Engineer: Which surface of the target, an endonuclease domain-containing protein, does this nanobody cover?

The target sequence is: MTDLDLSLLSGRNRRIPEILLQRARELRLRQTTAECILWECLRSRRLHGFKFRRQHNIGRFIADFYCHEAKLVIELDGLVHKRQPEKDAERDAWMQACGLKVLRFENRRVFDDIEEVLEDIGRCLPG

The starting nanobody is: QVQLVESGGGLVQPGGSLRLSCVASGFTLSEIIMNWFRQAPGKEREFVAGVILGESLPYYADSVKGRFTVSRDDAKNTVYLQMNSLKPEDTGVYYCKRLLGLLVPRLWGQGTQVTVSS

Structure prediction before any mutation:
């Protein structure tokens, strides 16, 4: 998501072009929807009986999804995440140093290839 | 017995409309995800549209946004796909599928044929 949500609009930018506002809303909706789709598939131990938590604190970071039994962190990458690749690499390195596995998926895969996403996650679960 | 049955396909001219139905048996349309996929001859199945029923949150492939609409009728245990402004590229067999986490490949119903041709 772009940061068009009025941080630059302290009363002097009277309007954001409608097409940019529409695109910002669409990007946020796609990111939220992808998270909801994957959560619906993971919640209530639906994936091989493992418990996943949503928006879980790990140190100073918040993981999109986390399974403690597998030490597995799952991250969904939207356009917002892609604008900070160096910070993502530092976060992933820190988590790996703590013994956590990190799987990262593009939001597009959740819409188009959700079964493959679930299979990839399943391969990282013990047993 | 869990079943999903698709219907409503047919032959239509470009620019026309069809409404597909996905009737569920053996479960209720709450707290699940229902997806529509399609498969054109010689191609892999592709995602078309879906809905997170617990949130009443529809979502669409880019190729159908603005033309297709997902809706539901809980009394009939049915999810609908309203397809407007149909194009020849929309031709294929349309399937609905329920998602409940990582499930062994689910029975794809027989599907319903949609053909868009002049």
């Amino acid at each position: 998501m772009t940061d068009l949500d009025l941080s630059l609009l302290s009363g002097r930018n009277r309007r954001i072009p409608e097409i940019l506002l529409q695109r910002a809303r669409e990007l946020r909706l796609r990111q939220t929807t992808a998270e909801c789709i994957l959560w619906e598939c993971l919640r209530s131990r639906r994936l091989h009986g493992f418990k996943f938590r949503r928006q879980h604190n790990i140190g100073r970071f918040i993981a999109d999804f986390y399974c403690h039994e597998a030490k597995l962190v799952i991250e969904l990458d939207g356009l917002v995440h892609k604008r900070q690749p160096e910070k993502d690499a530092e976060r992933d390195a820190w988590m790996q140093a703590c013994g956590l596995k990190v799987l990262r998926f593009e939001n597009r895969r959740v819409f188009d290839d959700i079964e493959e996403v679930l299979e990839d996650i399943g391969r990282c679960l013990p047993g | 017995q869990v079943q999903l049955v698709e219907s409503g396909g047919g032959l239509v001219q470009p620019g026309g409309s069809l409404r597909l139905s996905c009737v569920a048996s053996g479960f209720t349309l709450s707290e699940i995800i229902m997806n529509w996929f399609r498969q054109a001859p010689g191609k892999e199945r592709e995602f078309v549209a879906g809905v997170i029923l617990g949130e009443s949150l529809p979502y669409y492939a880019d190729s159908v946004k603005g033309r297709f609409t997902v809706s539901r009728d809980d009394a009939k245990n049915t999810v609908y796909l309203q397809m407007n402004s149909l194009k020849p590229e929309d031709t294929g067999v349309y399937y609905c599928k329920r998602l409940l986490g990582l499930l062994v490949p689910r029975l794809w119903g027989q599907g319903t044929q949609v053909t868009v041709s002049s």

Analyst: The site is mostly helical, spanning target residues R30 to C41 and F111 to E119, with R43, R46 and L47 in a loop. Both chains are numbered sequentially, without an antibody scheme. All structures and binding changes here are computed predictions, not observations. Each variant is compared with the baseline, the best design so far.

Engineer: What does L99->G in the binder's CDR3 loop do?

Analyst: Predicted binding is weaker. Glycine removes a hydrophobic side chain and loosens the backbone, but neither design can be placed reliably on the target, so the cause is uncertain.

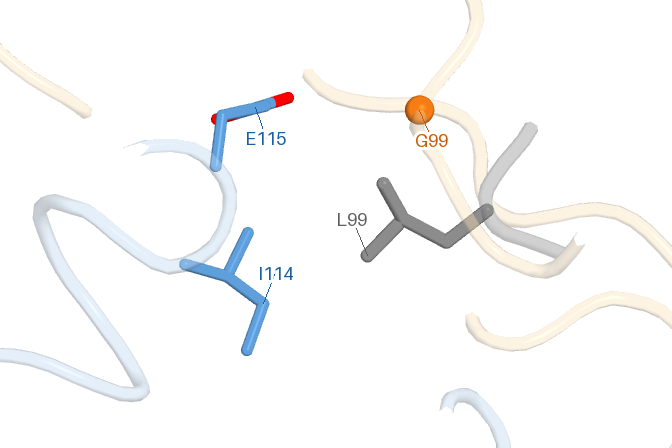
L99->G, with the old side chain gray, the new residue orange and target I114 and E115 blue. Throughout, dashed lines are the polar contacts of just the one model drawn; the discussion ignores those that don't recur across predictions.

Engineer: And G101->R, in the same loop?

Analyst: It is inferior by the score. A long, positive side chain replaces the smallest residue, though without a dependable pose I cannot blame either size or charge.

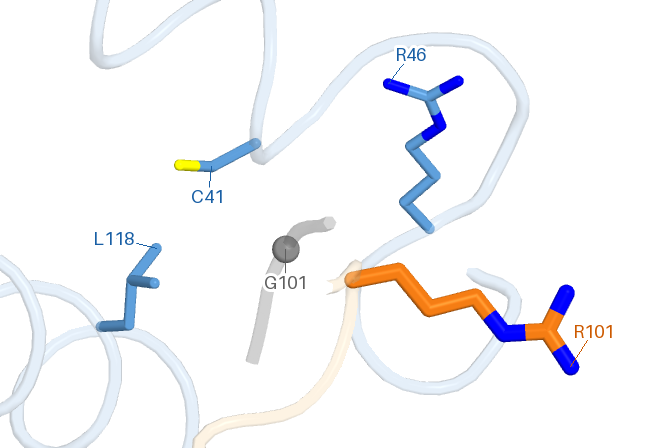
G101->R with target C41, R46 and L118.

Engineer: What about L102->I next door?

Analyst: Predicted affinity is about the same, so the baseline stays. The swap moves a branch point while keeping size and hydrophobicity, and the pose remains unresolved.

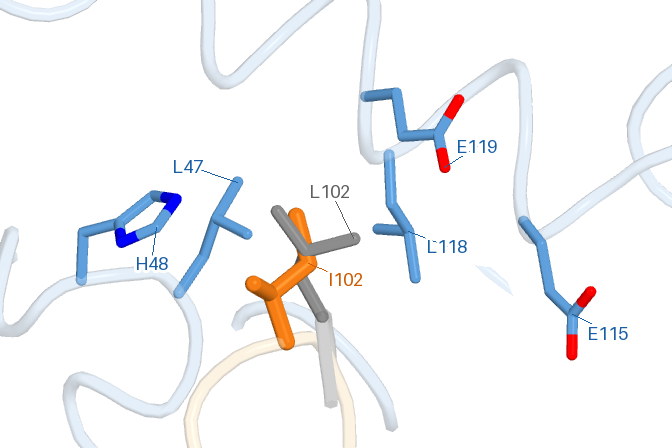
L102->I with target L47, H48, E115, L118 and E119.

Engineer: How does L100->V + G101->A + L102->I fare?

Analyst: It is roughly level by the score and is not kept. These are mild, nonpolar changes to CDR3, and there are still no trustworthy contacts to compare.

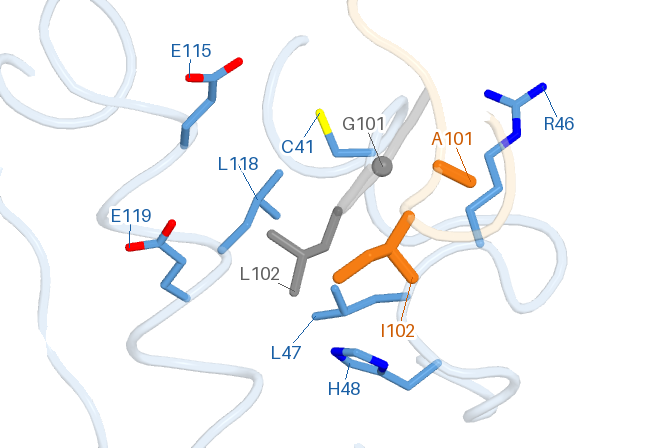
G101->A and L102->I with target residues including C41, R46, L47 and L118.

Engineer: What happens with I52->A in CDR2?

Analyst: The variant is predicted to bind more weakly. Alanine offers much less hydrophobic surface than isoleucine, which may cost packing, although the binder's placement is uncertain with either residue.

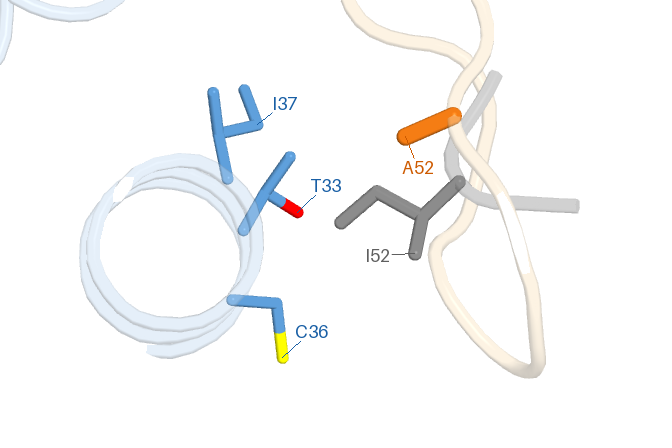
I52->A with target T33, C36 and I37.

Engineer: Back in CDR3, what about L102->D?

Analyst: Predicted affinity is higher, and this becomes the baseline. The binder now has a credible pose, in which its D102 forms a backbone-to-backbone hydrogen bond with target R46. That bond does not use the acidic side chain, so aspartate may help by favoring a loop shape, or tolerating an exposure to water, that suits leucine and isoleucine less well.

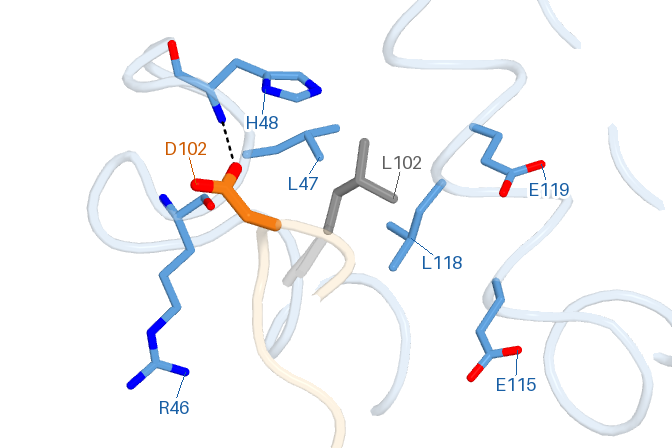
L102->D with target residues including R46, L47 and H48.

Engineer: What comes of Y59->R + K97->H + L99->Y?

Analyst: That variant is inferior by the score. In the baseline, binder Y59 in CDR2 rests on target T33, I37 and F111. In CDR3, K97 forms a salt bridge with target E115, and L99 lies against target I114. The swaps replace an aromatic ring with a charge, largely neutralize the lysine position and add bulk at 99. The pose becomes uncertain, and any of them could be responsible.

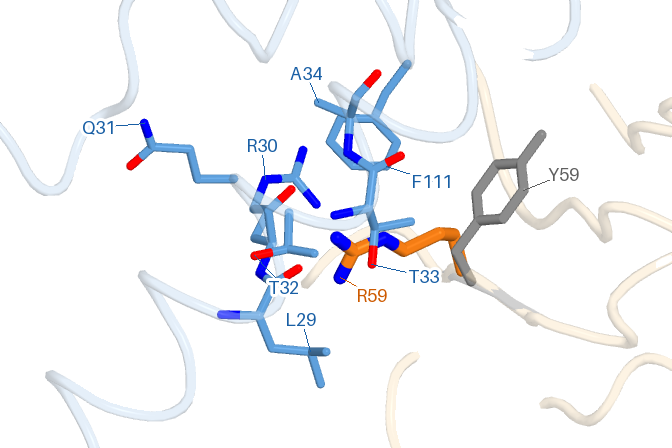
Y59->R laid onto the earlier pose, with target residues including R30, T33 and F111.

Engineer: And G54->R in CDR2?

Analyst: Predicted binding is much stronger, so the swap joins the baseline. Glycine has no lasting contact, whereas binder R54 lies against target E40 and R43 and forms a salt bridge with E40. The nearby R43 shares its positive charge, but the new pairing and packing apparently outweigh that repulsion.

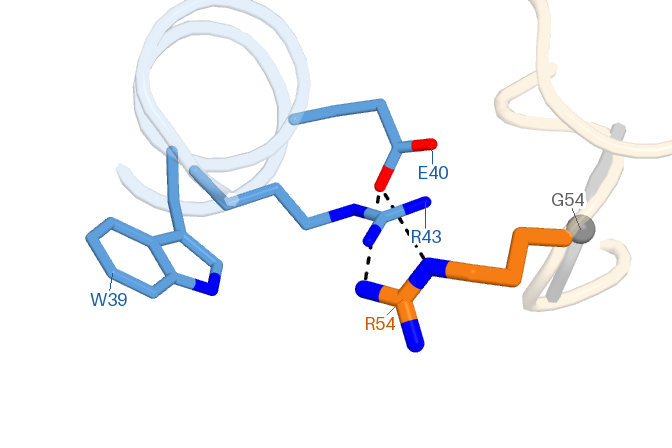
G54->R with target W39, E40 and R43.

Engineer: What does G101->E do in CDR3?

Analyst: It lowers predicted affinity. Binder G101 grazes target C41 and R46, while the glutamate finds no stable partner. An acid might seem suited to a nearby arginine, but no salt bridge appears in this variant.

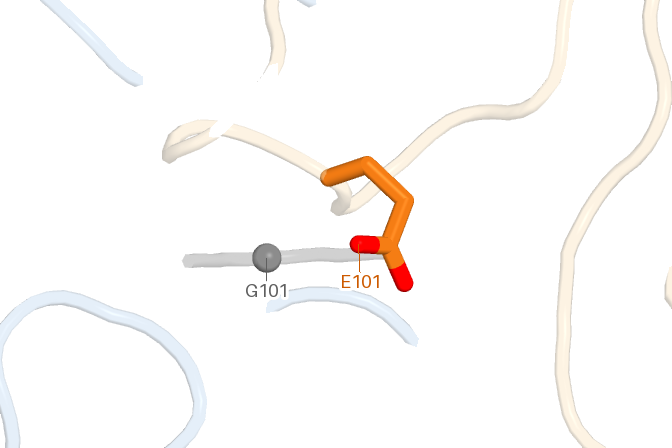
G101->E, with the old binder laid onto the new pose and no target residue close enough to draw.

Engineer: How about I33->L in CDR1?

Analyst: It is predicted to bind more weakly. Binder I33 sits against target I37 and E40, whereas leucine only brushes those residues and C41. A close approach between two acids, binder E55 and target E40, also disappears, but that relief seems too small to offset the looser packing in this baseline.

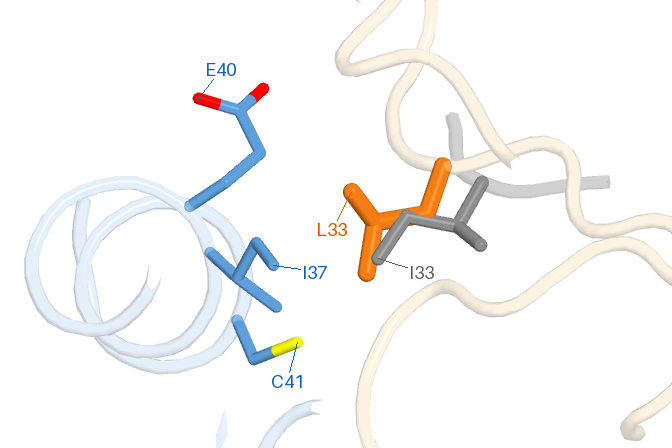
I33->L with target I37, E40 and C41.

Engineer: And its neighbor, I32->L?

Analyst: Predicted binding is essentially unchanged, and isoleucine stays. Binder I32 has no persistent contact here, and leucine only skims target E40, so there seems to be little to gain or lose.

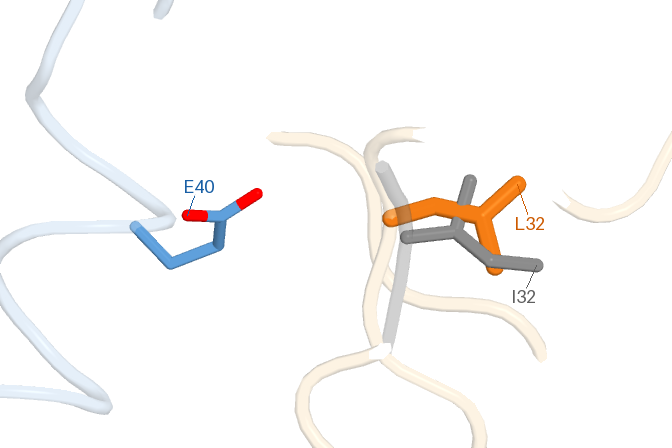
I32->L with target E40.

Engineer: What follows from K97->N in CDR3?

Analyst: Predicted affinity is lower. Binder K97 both packs against target E115 and forms a salt bridge with it, while the shorter, neutral asparagine keeps neither contact. This single swap suggests that reach and positive charge matter here, which also fits the earlier variant containing histidine.

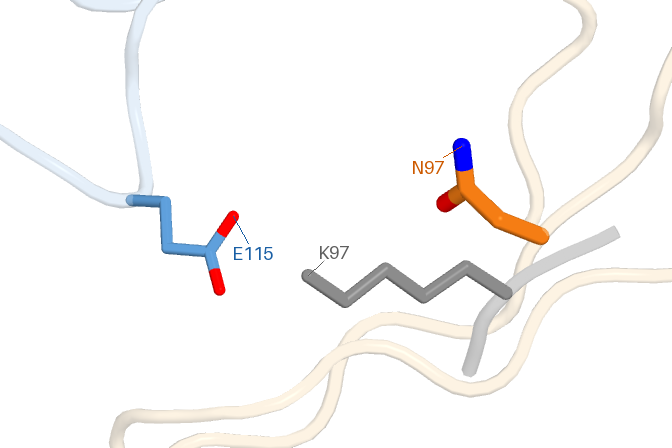
K97->N with target E115.

Engineer: What about R54->E in CDR2?

Analyst: It is far inferior by the score. Binder R54 pairs with target E40, and with glutamate no reliable pose remains. The reversal would put acid against acid, and target R43 apparently does not compensate. Together with the glycine comparison, this points to E40 as the charge to complement.

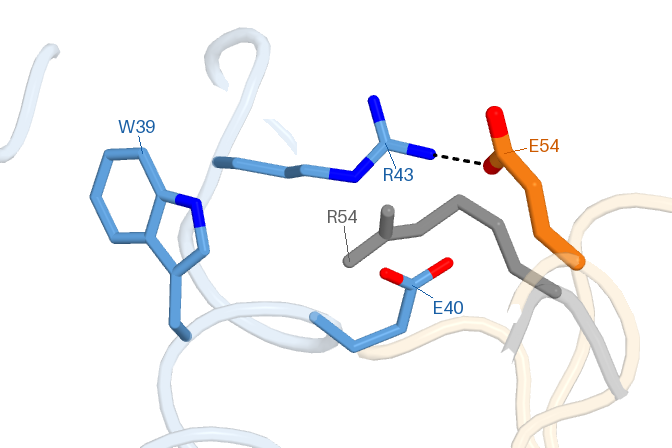
R54->E with target W39, E40 and R43.

Engineer: And I52->M in that loop?

Analyst: Predicted binding is much weaker. Binder I52 fits against target C36, I37 and E40, and methionine keeps only C36 and I37. Nearby, binder R54 loses its packing on target E40, and binder L57 loses target C36. Binder D102 gains target L47 and binder E55 no longer crowds target E40, but these do not compensate. Since alanine also fares poorly, isoleucine's compact, branched shape may be what seats CDR2 on the helix.

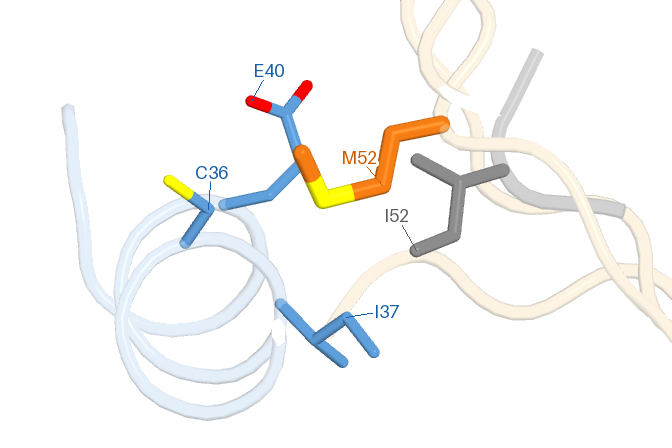
I52->M with target C36, I37 and E40.

Engineer: What does L103->A do in CDR3?

Analyst: Predicted affinity hardly moves, so leucine is retained. Neither side chain holds a consistent contact with the target in this baseline, which probably explains why trimming it matters so little.

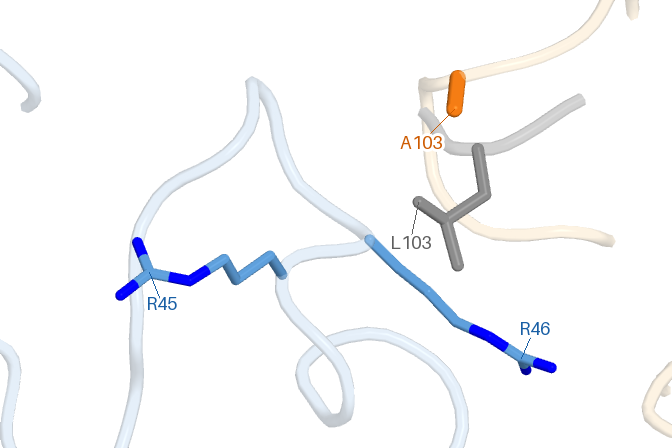
L103->A with target R45 and R46.

Engineer: How does I33->L + M34->K + G101->E fare, across CDR1 and CDR3?

Analyst: It is predicted to bind far more tightly and becomes the baseline. Binder L33 keeps target I37 but gives up E40, and binder E101 now packs against target R46, which glycine only grazes. Binder position 34 has no stable contact as either methionine or lysine. Elsewhere, binder I32 gains target C41 and R46, and framework F47 gains target D112. Binder E31 loses its salt bridges with target R43 and R46, along with a backbone hydrogen bond to R46.

Engineer: Yet I33->L and G101->E each lower predicted affinity alone.

Analyst: Yes, so context seems to matter, perhaps through a rearrangement of the loops around target R46. M34->K is never isolated, and the other two never appear as a pair without it, so the gain belongs to the combination.

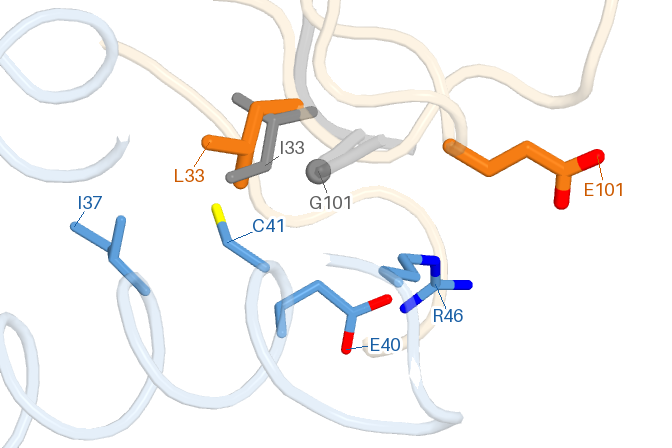
I33->L and G101->E with target I37, E40, C41 and R46.

Engineer: What about I32->Y + Y59->F + L103->F, one in each CDR?

Analyst: Predicted affinity is much lower. In the baseline, binder I32 meets target E40, C41 and R46, and binder Y59 covers target T33, I37 and F111. Binder L103 now nestles among target C41, R46, L47 and L118. The variant cannot be placed with confidence. Larger rings at 32 and 103 may crowd their shared patch, or the hydroxyl of Y59 may matter, but these effects cannot be separated.

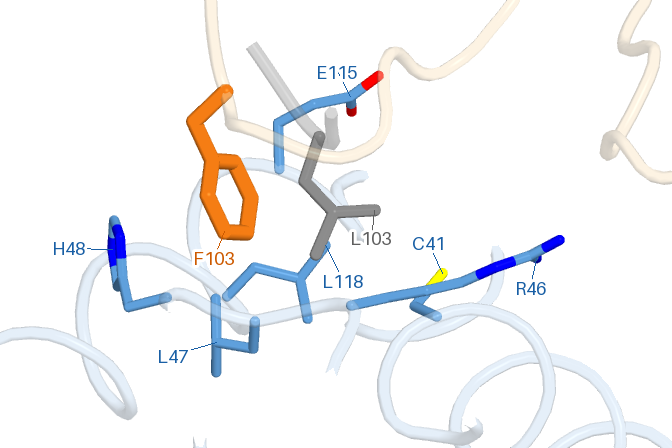
L103->F with target residues including C41, R46, L47 and L118.

Engineer: And I32->L on this baseline?

Analyst: It is about equal by the score, and isoleucine stays. Leucine keeps the packing against target R46 but loses E40 and C41. The contacts do not explain why that loss costs so little.

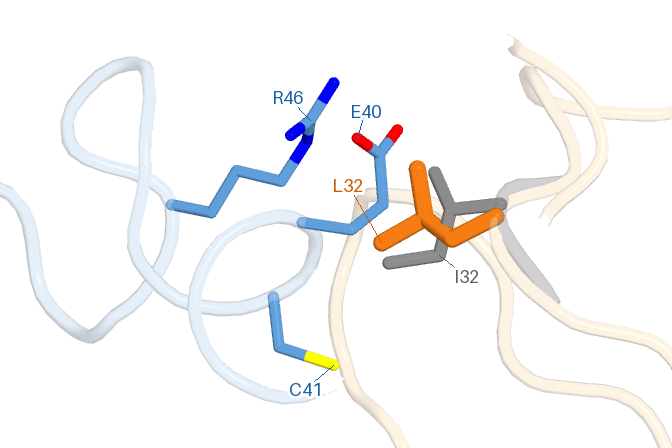
I32->L with target E40, C41 and R46.

Engineer: Which design is best overall?

Analyst: The one carrying I33->L + M34->K + G54->R + G101->E + L102->D. It is far superior to the start by the score, and its interface is predicted with confidence.

Its sequence is: QVQLVESGGGLVQPGGSLRLSCVASGFTLSEILKNWFRQAPGKEREFVAGVILRESLPYYADSVKGRFTVSRDDAKNTVYLQMNSLKPEDTGVYYCKRLLEDLVPRLWGQGTQVTVSS

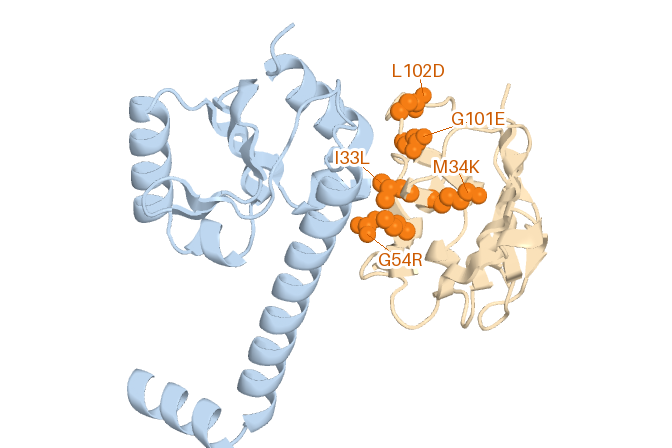
The whole final complex, with the target pale blue, the binder pale orange and side chains that differ from the start as orange spheres.

Engineer: So what does this target want from a binder?

Analyst: The predictions favor long, positive side chains facing its acids: binder R54 for target E40, and binder K97 for target E115. They also favor closely fitted hydrophobic packing around target I37, especially from the branched binder I52, joined by L33 and the aromatic Y59.

Other modelled contacts have less direct support. Binder I32, E101 and L103 gather around target R46, with leucine tolerated at 32. Binder F47 lies on target F111 and D112, binder P105 meets target E115, and binder D62 pairs with target R30. Aspartate is favored over leucine at binder position 102, while L33, K34 and E101 are best carried as a set.

In the binder, the predictions argue against an acid at 54, alanine or methionine at 52, asparagine at 97, glycine at 99, arginine at 101, and the combined aromatic swaps at 32, 59 and 103.